# Mutations in a minibinder against a DUF2116 family Zn-ribbon protein

The target was a DUF2116 family Zn-ribbon domain-containing protein from Bacteroidota.

Target sequence: MSDKTKKKLCLACNSEISGRADKKYCSDYCRNAYHNELNKDFNTYIRRVNNVLRRNRRILARFNPKGKSKVRESTLLEEGYNFGFHTNVYNTKKGGKYYFCYDQGFIKLDDGWVALVVRQDYVR

Starting binder sequence: GYSFRNQIEFLKQLFEEARRNPEQFKEVRELFREFKSSDLSDEEMLERIIEFARERDWARELLEQ

This is the structural model for those sequences.
Amino acid sequence: MSDKTKKKLCLACNSEISGRADKKYCSDYCRNAYHNELNKDFNTYIRRVNNVLRRNRRILARFNPKGKSKVRESTLLEEGYNFGFHTNVYNTKKGGKYYFCYDQGFIKLDDGWVALVVRQDYVR
Amino acid sequence: GYSFRNQIEFLKQLFEEARRNPEQFKEVRELFREFKSSDLSDEEMLERIIEFARERDWARELLEQ
């Protein structure tokens, strides 16, 4: 007995499909199209995240030409720094965190300050 | 542990794991379709992707790298 209140729909085109219970697409064409759509959406998002990371890096480098600097967190925010994105996080044993966008990074200090650091030049 | 290595690697690993199973791929696809109809920022989208991963056995391990 089929359940007439449930429709089995192709994930790509929403056409009704028949066949095996595990069938998800009406054709190889629709399967490829469905996969290609997510591939495009994902690559677009990854590209935007990479752009944010590169912008973040440029901001840190601009305020840290000597490789060790201290700035206000608000200064970075005003420049458009996005604290939600980083390439790496390094946890310290004392509970602190260094956040890096590639070779440029920071650790938050008390009172709204951040210490800017560069890999290789300061962590040695 | 807490070592979340980096966000790009997490995202790429999530996508690659999703490709292994049509049901997993559908779940990620629906999430990204939600993003297209919403006003979420890129940061809010990342937070939603992390929550999505926490709620799914197949994705949870990727957060613990």
């Amino acid at each position: 007995m089929s359940d007439k209140t449930k429709k089995k729909l192709c994930l790509a085109c929403n056409s009704e499909i028949s066949g095996r219970a595990d069938k998800k697409y009406c054709s190889d064409y629709c399967r490829n199209a469905y996969h290609n759509e997510l591939n495009k959406d994902f690559n677009t998002y990854i590209r935007r995240v990479n752009n944010v990371l590169r912008r973040n890096r440029r901001i840190l480098a601009r305020f840290n030409p000597k490789g060790k600097s201290k700035v206000r967190e608000s200064t970075l925010l005003e420049e458009g720094y996005n604290f939600g994105f980083h390439t790496n996080v390094y946890n310290t044993k004392k509970g602190g965190k260094y956040y890096f966008c590639y070779d440029q990074g920071f650790i938050k200090l008390d009172d709204g300050w951040v210490a800017l650091v560069v890999r290789q030049d300061y962590v040695r | 542990g807490y070592s979340f290595r980096n966000q790009i690697e997490f995202l790429k690993q999530l996508f690659e794991e999703a490709r292994r199973n049509p049901e997993q791929f559908k779940e990620v696809r629906e999430l990204f379709r939600e993003f297209k109809s919403s006003d979420l920022s890129d940061e809010e989208m990342l937070e939603r992707i992390i929550e999505f991963a926490r709620e799914r056995d197949w994705a949870r391990e990727l957060l613990e790298q």

All structures and binding outcomes described here were computed predictions, not measurements.

## V28F

V28F, in the binder's second helix, was predicted to improve binding and was carried forward. Valine had touched only target L38, whereas phenylalanine reached both L38 and F42. The larger ring probably covered this hydrophobic face of the target helix more fully, outweighing lost contacts elsewhere, such as that of binder N6 with target T87.

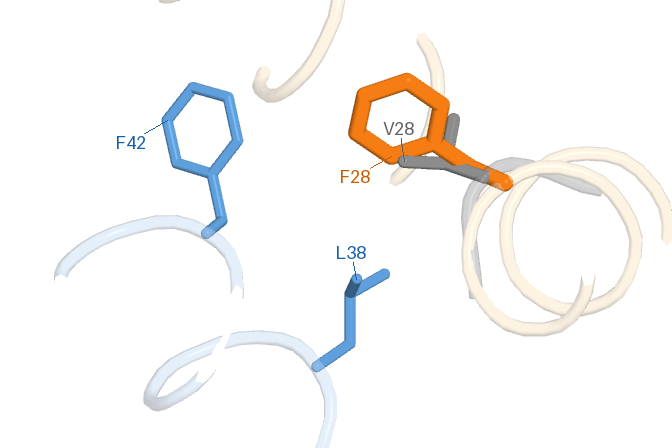
V28F beside target L38 and F42, with the old side chain in gray, the new one in orange and target residues in blue. Throughout, dashed lines are the polar contacts of just the one model drawn; the description keeps to bonds found in a majority of the models.

## M45K

M45K, in the binder's third helix, was predicted to be harmless but brought no gain and was not kept. Lysine lay against target Y45 as methionine had, suggesting that its aliphatic stem could do the same job despite the charged tip.

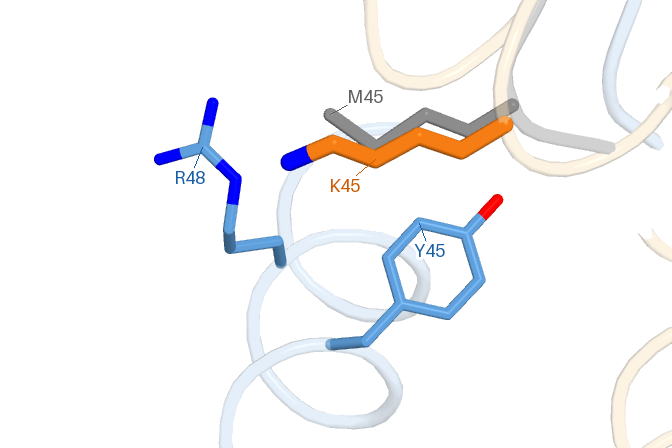
Binder mutation M45K with target Y45 and R48.

## E43Q

The third-helix variant E43Q came out level with the best design so far, which stayed unchanged. Glutamate and glutamine both rested against G84 in a target loop, so the negative charge appeared dispensable.

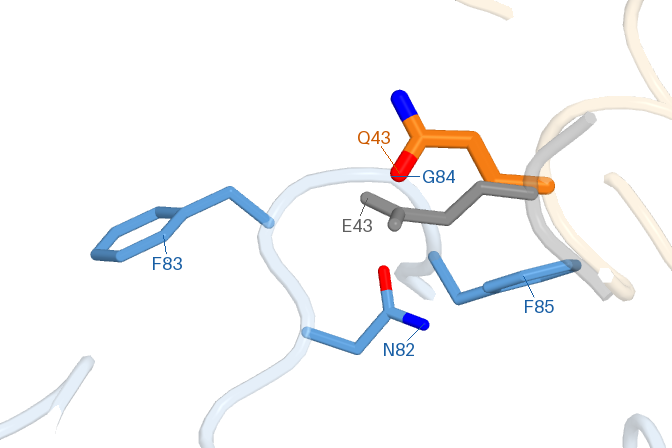
E43Q with target N82, F83, G84 and F85.

## F32Q

F32Q, in the second helix, was predicted to impair binding severely and was discarded. Phenylalanine had sat among target L38, D41, F42 and Y45, of which glutamine reached only L38. The salt bridge from binder R33 to target E37 also disappeared. A smaller, polar side chain was apparently a poor substitute for a ring in this largely hydrophobic site.

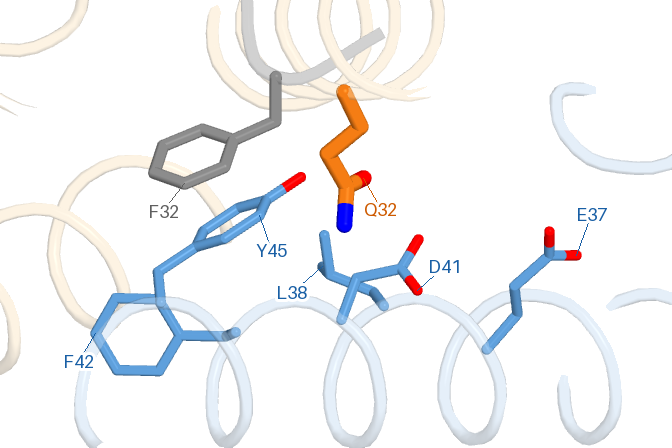
F32Q with target E37, L38, D41, F42 and Y45.

## S3T, F4Q, N6R and K36Q

Combining S3T, F4Q and N6R in the binder's N-terminal loop with K36Q in its second helix put the variant far behind in the prediction, and it was dropped. The original loop residues had made at most glancing contact with the target, while K36 had formed salt bridges with target E37 and D41. Removing that positive charge was a plausible cost. However, the variant could not be placed reliably on the target, and no single mutation could be blamed.

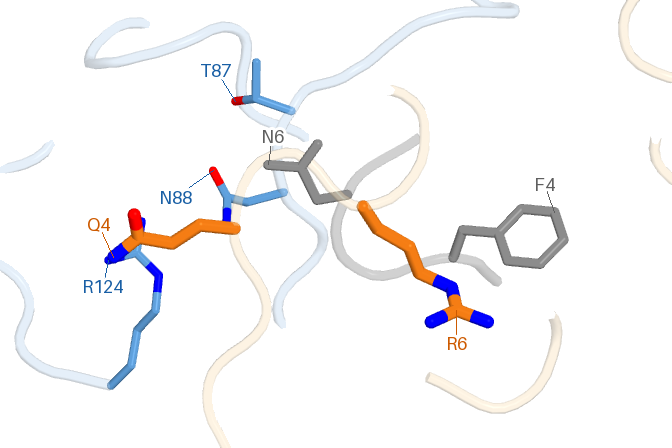
F4Q and N6R with target T87, N88 and R124, the variant superimposed on the earlier design's pose.

## L11W, F25N, R33W and D42S

The variant carrying L11W, F25N, R33W and D42S, spread over all three helices, was greatly inferior by the score and was rejected. Binder L11 had contacted target F42, Y45 and I46; tryptophan met Y45, V49 and F85 instead. Binder N25 gained a hydrogen bond to target Y34 but lost contact with H35. R33W and D42S removed salt bridges to target E37 and R48, respectively, and binder F28 came away from target L38 and F42. Disturbed hydrophobic packing and lost charge pairs may both have contributed.

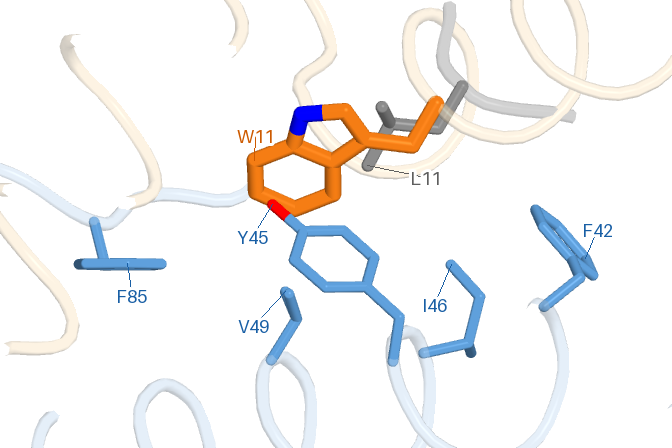
L11W with target F42, Y45, I46, V49 and F85.

## G1D, I8M, F32K and K36F

Together, G1D, I8M, F32K and K36F were predicted to be very harmful, and none was retained. No dependable binding arrangement emerged, so only the old contacts offered clues. Binder G1 had lacked a stable partner, and I8, in the first helix, had touched target V49. F32K put a charge where a ring had met target L38, F42 and Y45, while K36F removed the charge facing target E37 and D41. Both looked chemically mismatched, although their effects were not separated.

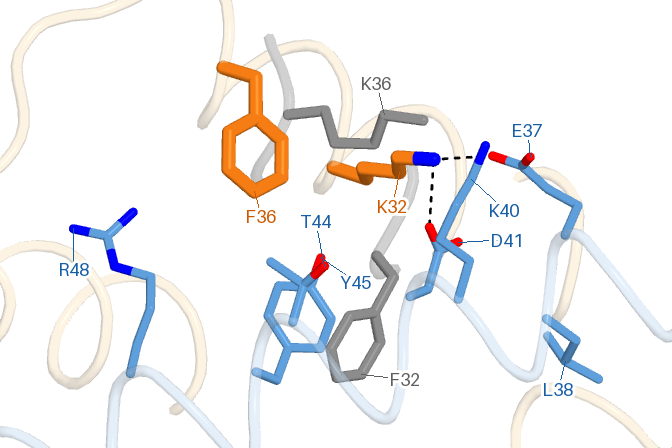
F32K and K36F with target residues including E37, L38, D41 and Y45.

## E43D

E43D left predicted binding about the same and was not adopted. The shorter aspartate exchanged contact with target G84 for a hydrogen bond to target N82. As with E43Q, this third-helix position seemed tolerant of a similar polar side chain.

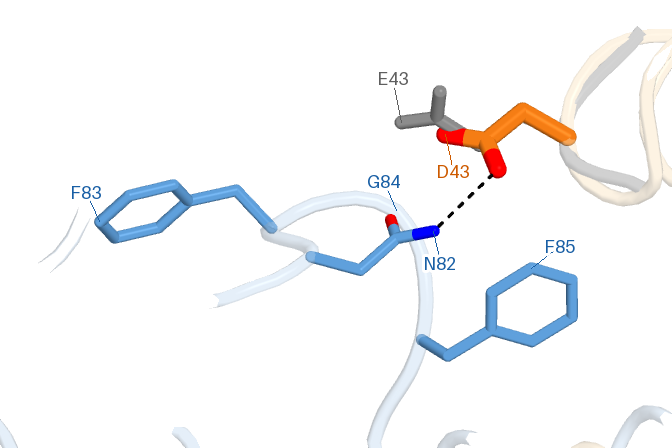
E43D with target N82, F83, G84 and F85.

## K12H, F32L, K36L and L46Q

A variant with K12H, F32L, K36L and L46Q came out behind the best design so far and was set aside. Binder H12, in the first helix, settled against target F42, and Q46, in the third, formed a hydrogen bond to the backbone of target G84. In the second helix, L32 kept most of the phenylalanine's partners but missed target L38, and L36 could not form salt bridges with target E37 and D41. These losses may have outweighed the new contacts.

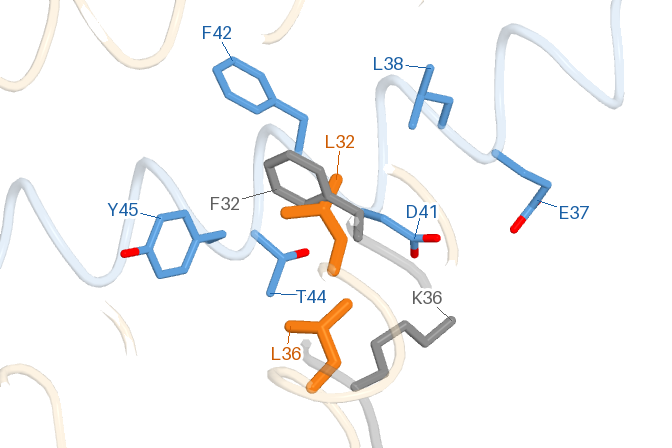
F32L and K36L with target E37, L38, D41, F42, T44 and Y45.

## G1D

On its own, G1D at the binder's N-terminus was predicted to be harmless, and the best design so far stood. Aspartate reached target K93, where glycine had made no lasting contact, but this brought no advantage. G1D alone was thus unlikely to explain the large setback of the earlier variant containing it.

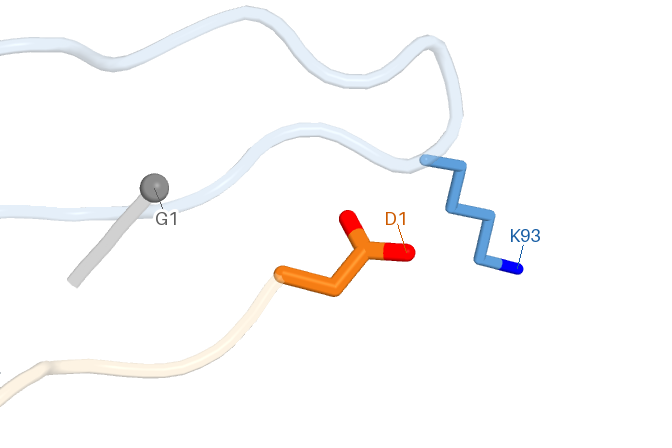
G1D with target K93, the earlier binder superimposed on the new pose.

## F4H, P22E, E43Q and M45I

The combination of F4H, P22E, E43Q and M45I came out ahead in the prediction, and all four mutations were carried forward alongside V28F. In the N-terminal loop, F4 had only grazed the target, whereas H4 formed a backbone-to-backbone hydrogen bond with target V89. In the second helix, E22 preserved proline's contact with target K24 and added hydrogen bonds to target Y25 and H35. Binder Q43 and I45 kept the existing contacts with target G84 and Y45, respectively. The new hydrogen bonds were a plausible source of the gain, but no mutation could be credited individually.

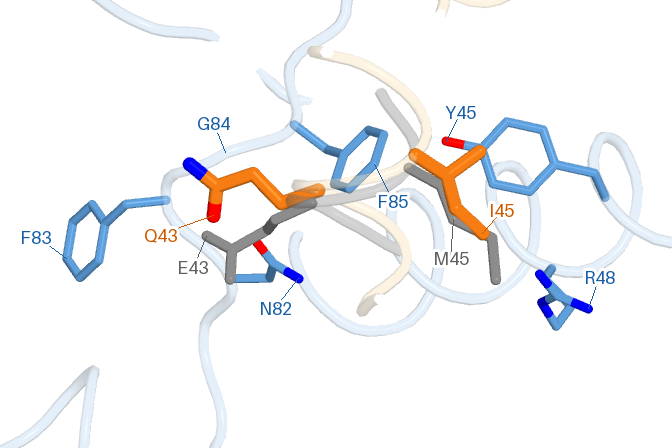
Binder mutations E43Q and M45I with target residues including Y45, R48, G84 and F85.

## F15Q

F15Q, in the first helix, was predicted to impair binding and was not kept. Phenylalanine had lain against target L38, N39 and F42. Glutamine still touched F42 and made a hydrogen bond to N39, but lost L38. As at binder position 32, hydrophobic coverage seemed to matter, and a new polar bond did not make up for it.

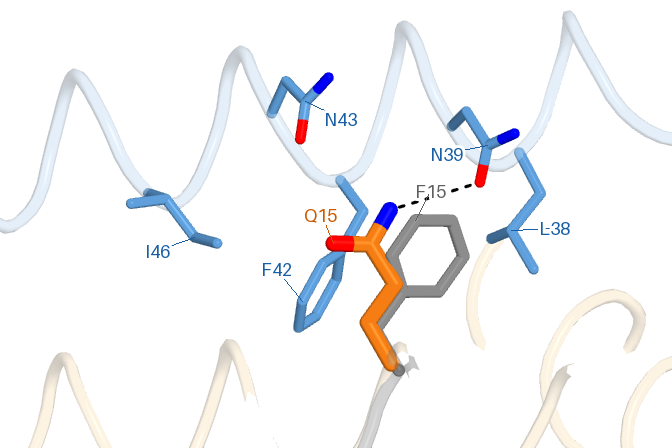
F15Q with target L38, N39, F42, N43 and I46.

## Q7E, E22R, F25W and R29L

With Q7E, E22R, F25W and R29L, the design was inferior by the score, and the set was discarded. In the first helix, Q7 had formed hydrogen bonds to the backbone of target G84 and H86; glutamate, which lacks the amide donor, kept only the bond to H86. E22R removed the hydrogen bonds to target Y25 and H35 and brought a positive charge close to target K24. Binder W25 kept the phenylalanine's partners, while R29L gave up a salt bridge to target E37. Lost polar bonds and charge repulsion were possible causes.

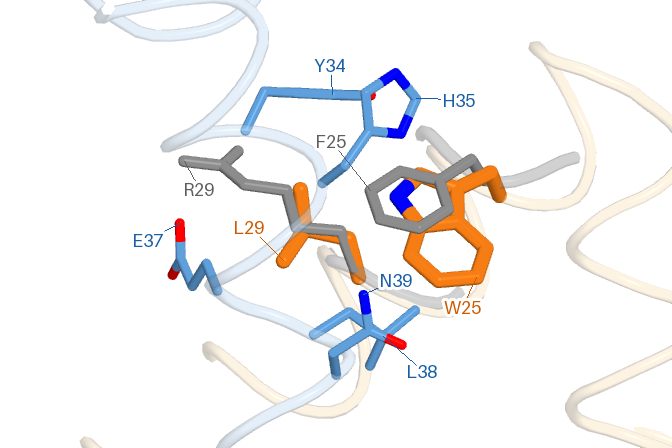
F25W and R29L with target Y34, H35, E37, L38 and N39.

## R29I

R29I, in the second helix, made no appreciable difference to the prediction and was not adopted. Isoleucine maintained contact with target Y34 and L38 and touched E37 without arginine's salt bridge. That bridge appeared dispensable, although a new one between binder E23 and target K24 may have compensated.

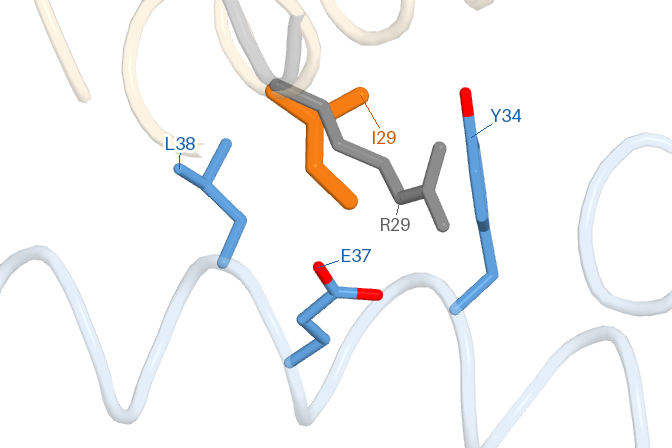
R29I with target Y34, E37 and L38.

## I45M

The third-helix reversion I45M came out even with the best design so far, so isoleucine stayed. Both side chains leaned on target Y45. This suggested that M45I had contributed little to the earlier gain.

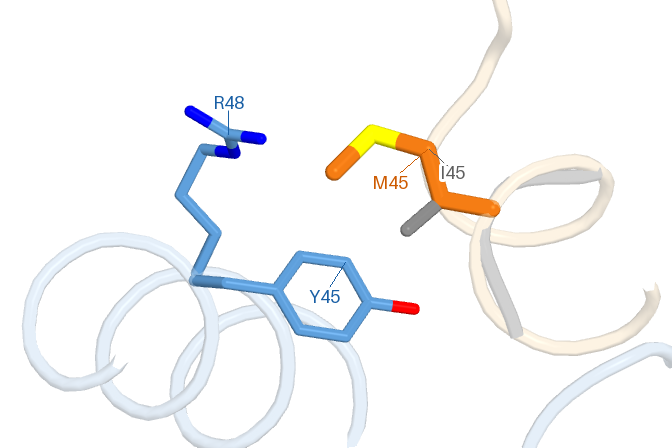
Binder mutation I45M with target Y45 and R48.

## F25E

F25E, in the second helix, was predicted to be harmless but offered no benefit and was not retained. The ring had contacted target Y34, H35 and L38, whereas glutamate only brushed H35 and L38. Binder R29 meanwhile traded its salt bridge with target E37 for hydrogen bonds to Y34. This rearrangement may have offset the loss, though the contacts did not fully explain the tolerance.

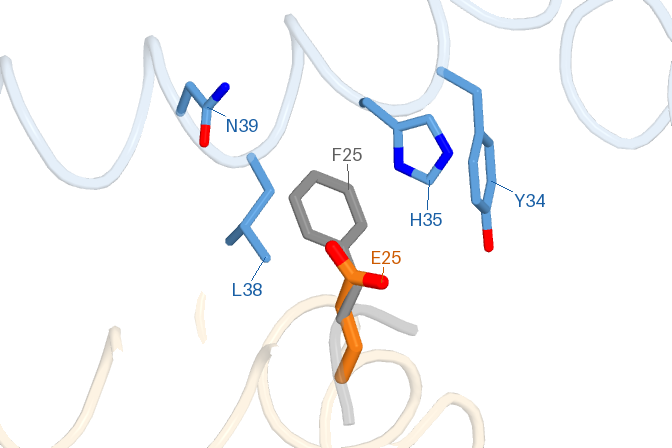
F25E with target Y34, H35, L38 and N39.

## The accumulated mutations

The best design overall carried F4H, P22E, V28F, E43Q and M45I. It was predicted to bind better than the starting design, and its interface was modelled with confidence.

Final binder sequence: GYSHRNQIEFLKQLFEEARRNEEQFKEFRELFREFKSSDLSDQEILERIIEFARERDWARELLEQ

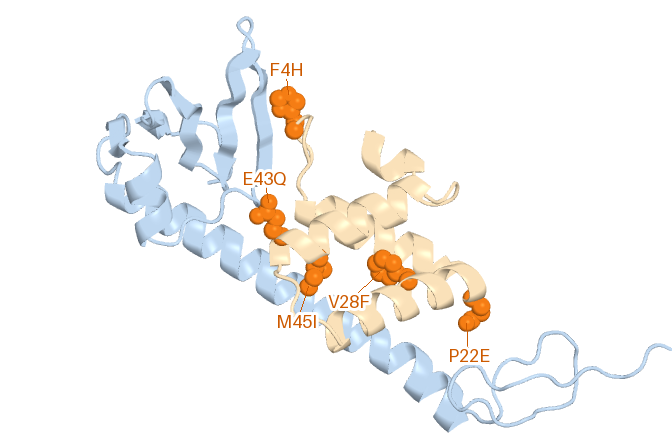
The final complex, with the target in pale blue, the binder in pale orange and side chains that differ from the start as orange spheres.

## What the predictions favored

The predictions favored hydrophobic coverage of the target helix around L38, F42 and Y45, with phenylalanine at binder positions 15, 28 and 32. Glutamine was unfavorable at position 15 and especially at 32. Binder I8 and L11 extended this surface toward target I46 and V49, although neither was mutated alone.

Around that core, the favored design matched target charges and hydrogen-bonding groups: binder K36 faced target E37 and D41, binder D42 faced target R48, and binder E22 bonded to target Y25 and H35. Binder Q7 and the backbone of H4 engaged the target backbone. These preferences were less certain because they came from combined mutations. Binder positions 1, 25, 29, 43 and 45 tolerated the single substitutions tried.

Overall, the predictions favored keeping the aromatic core and avoiding polar replacements within it. More tentatively, they argued against a bulky ring at binder position 11, a positive charge beside target K24, and loss of the lysine facing target E37 and D41.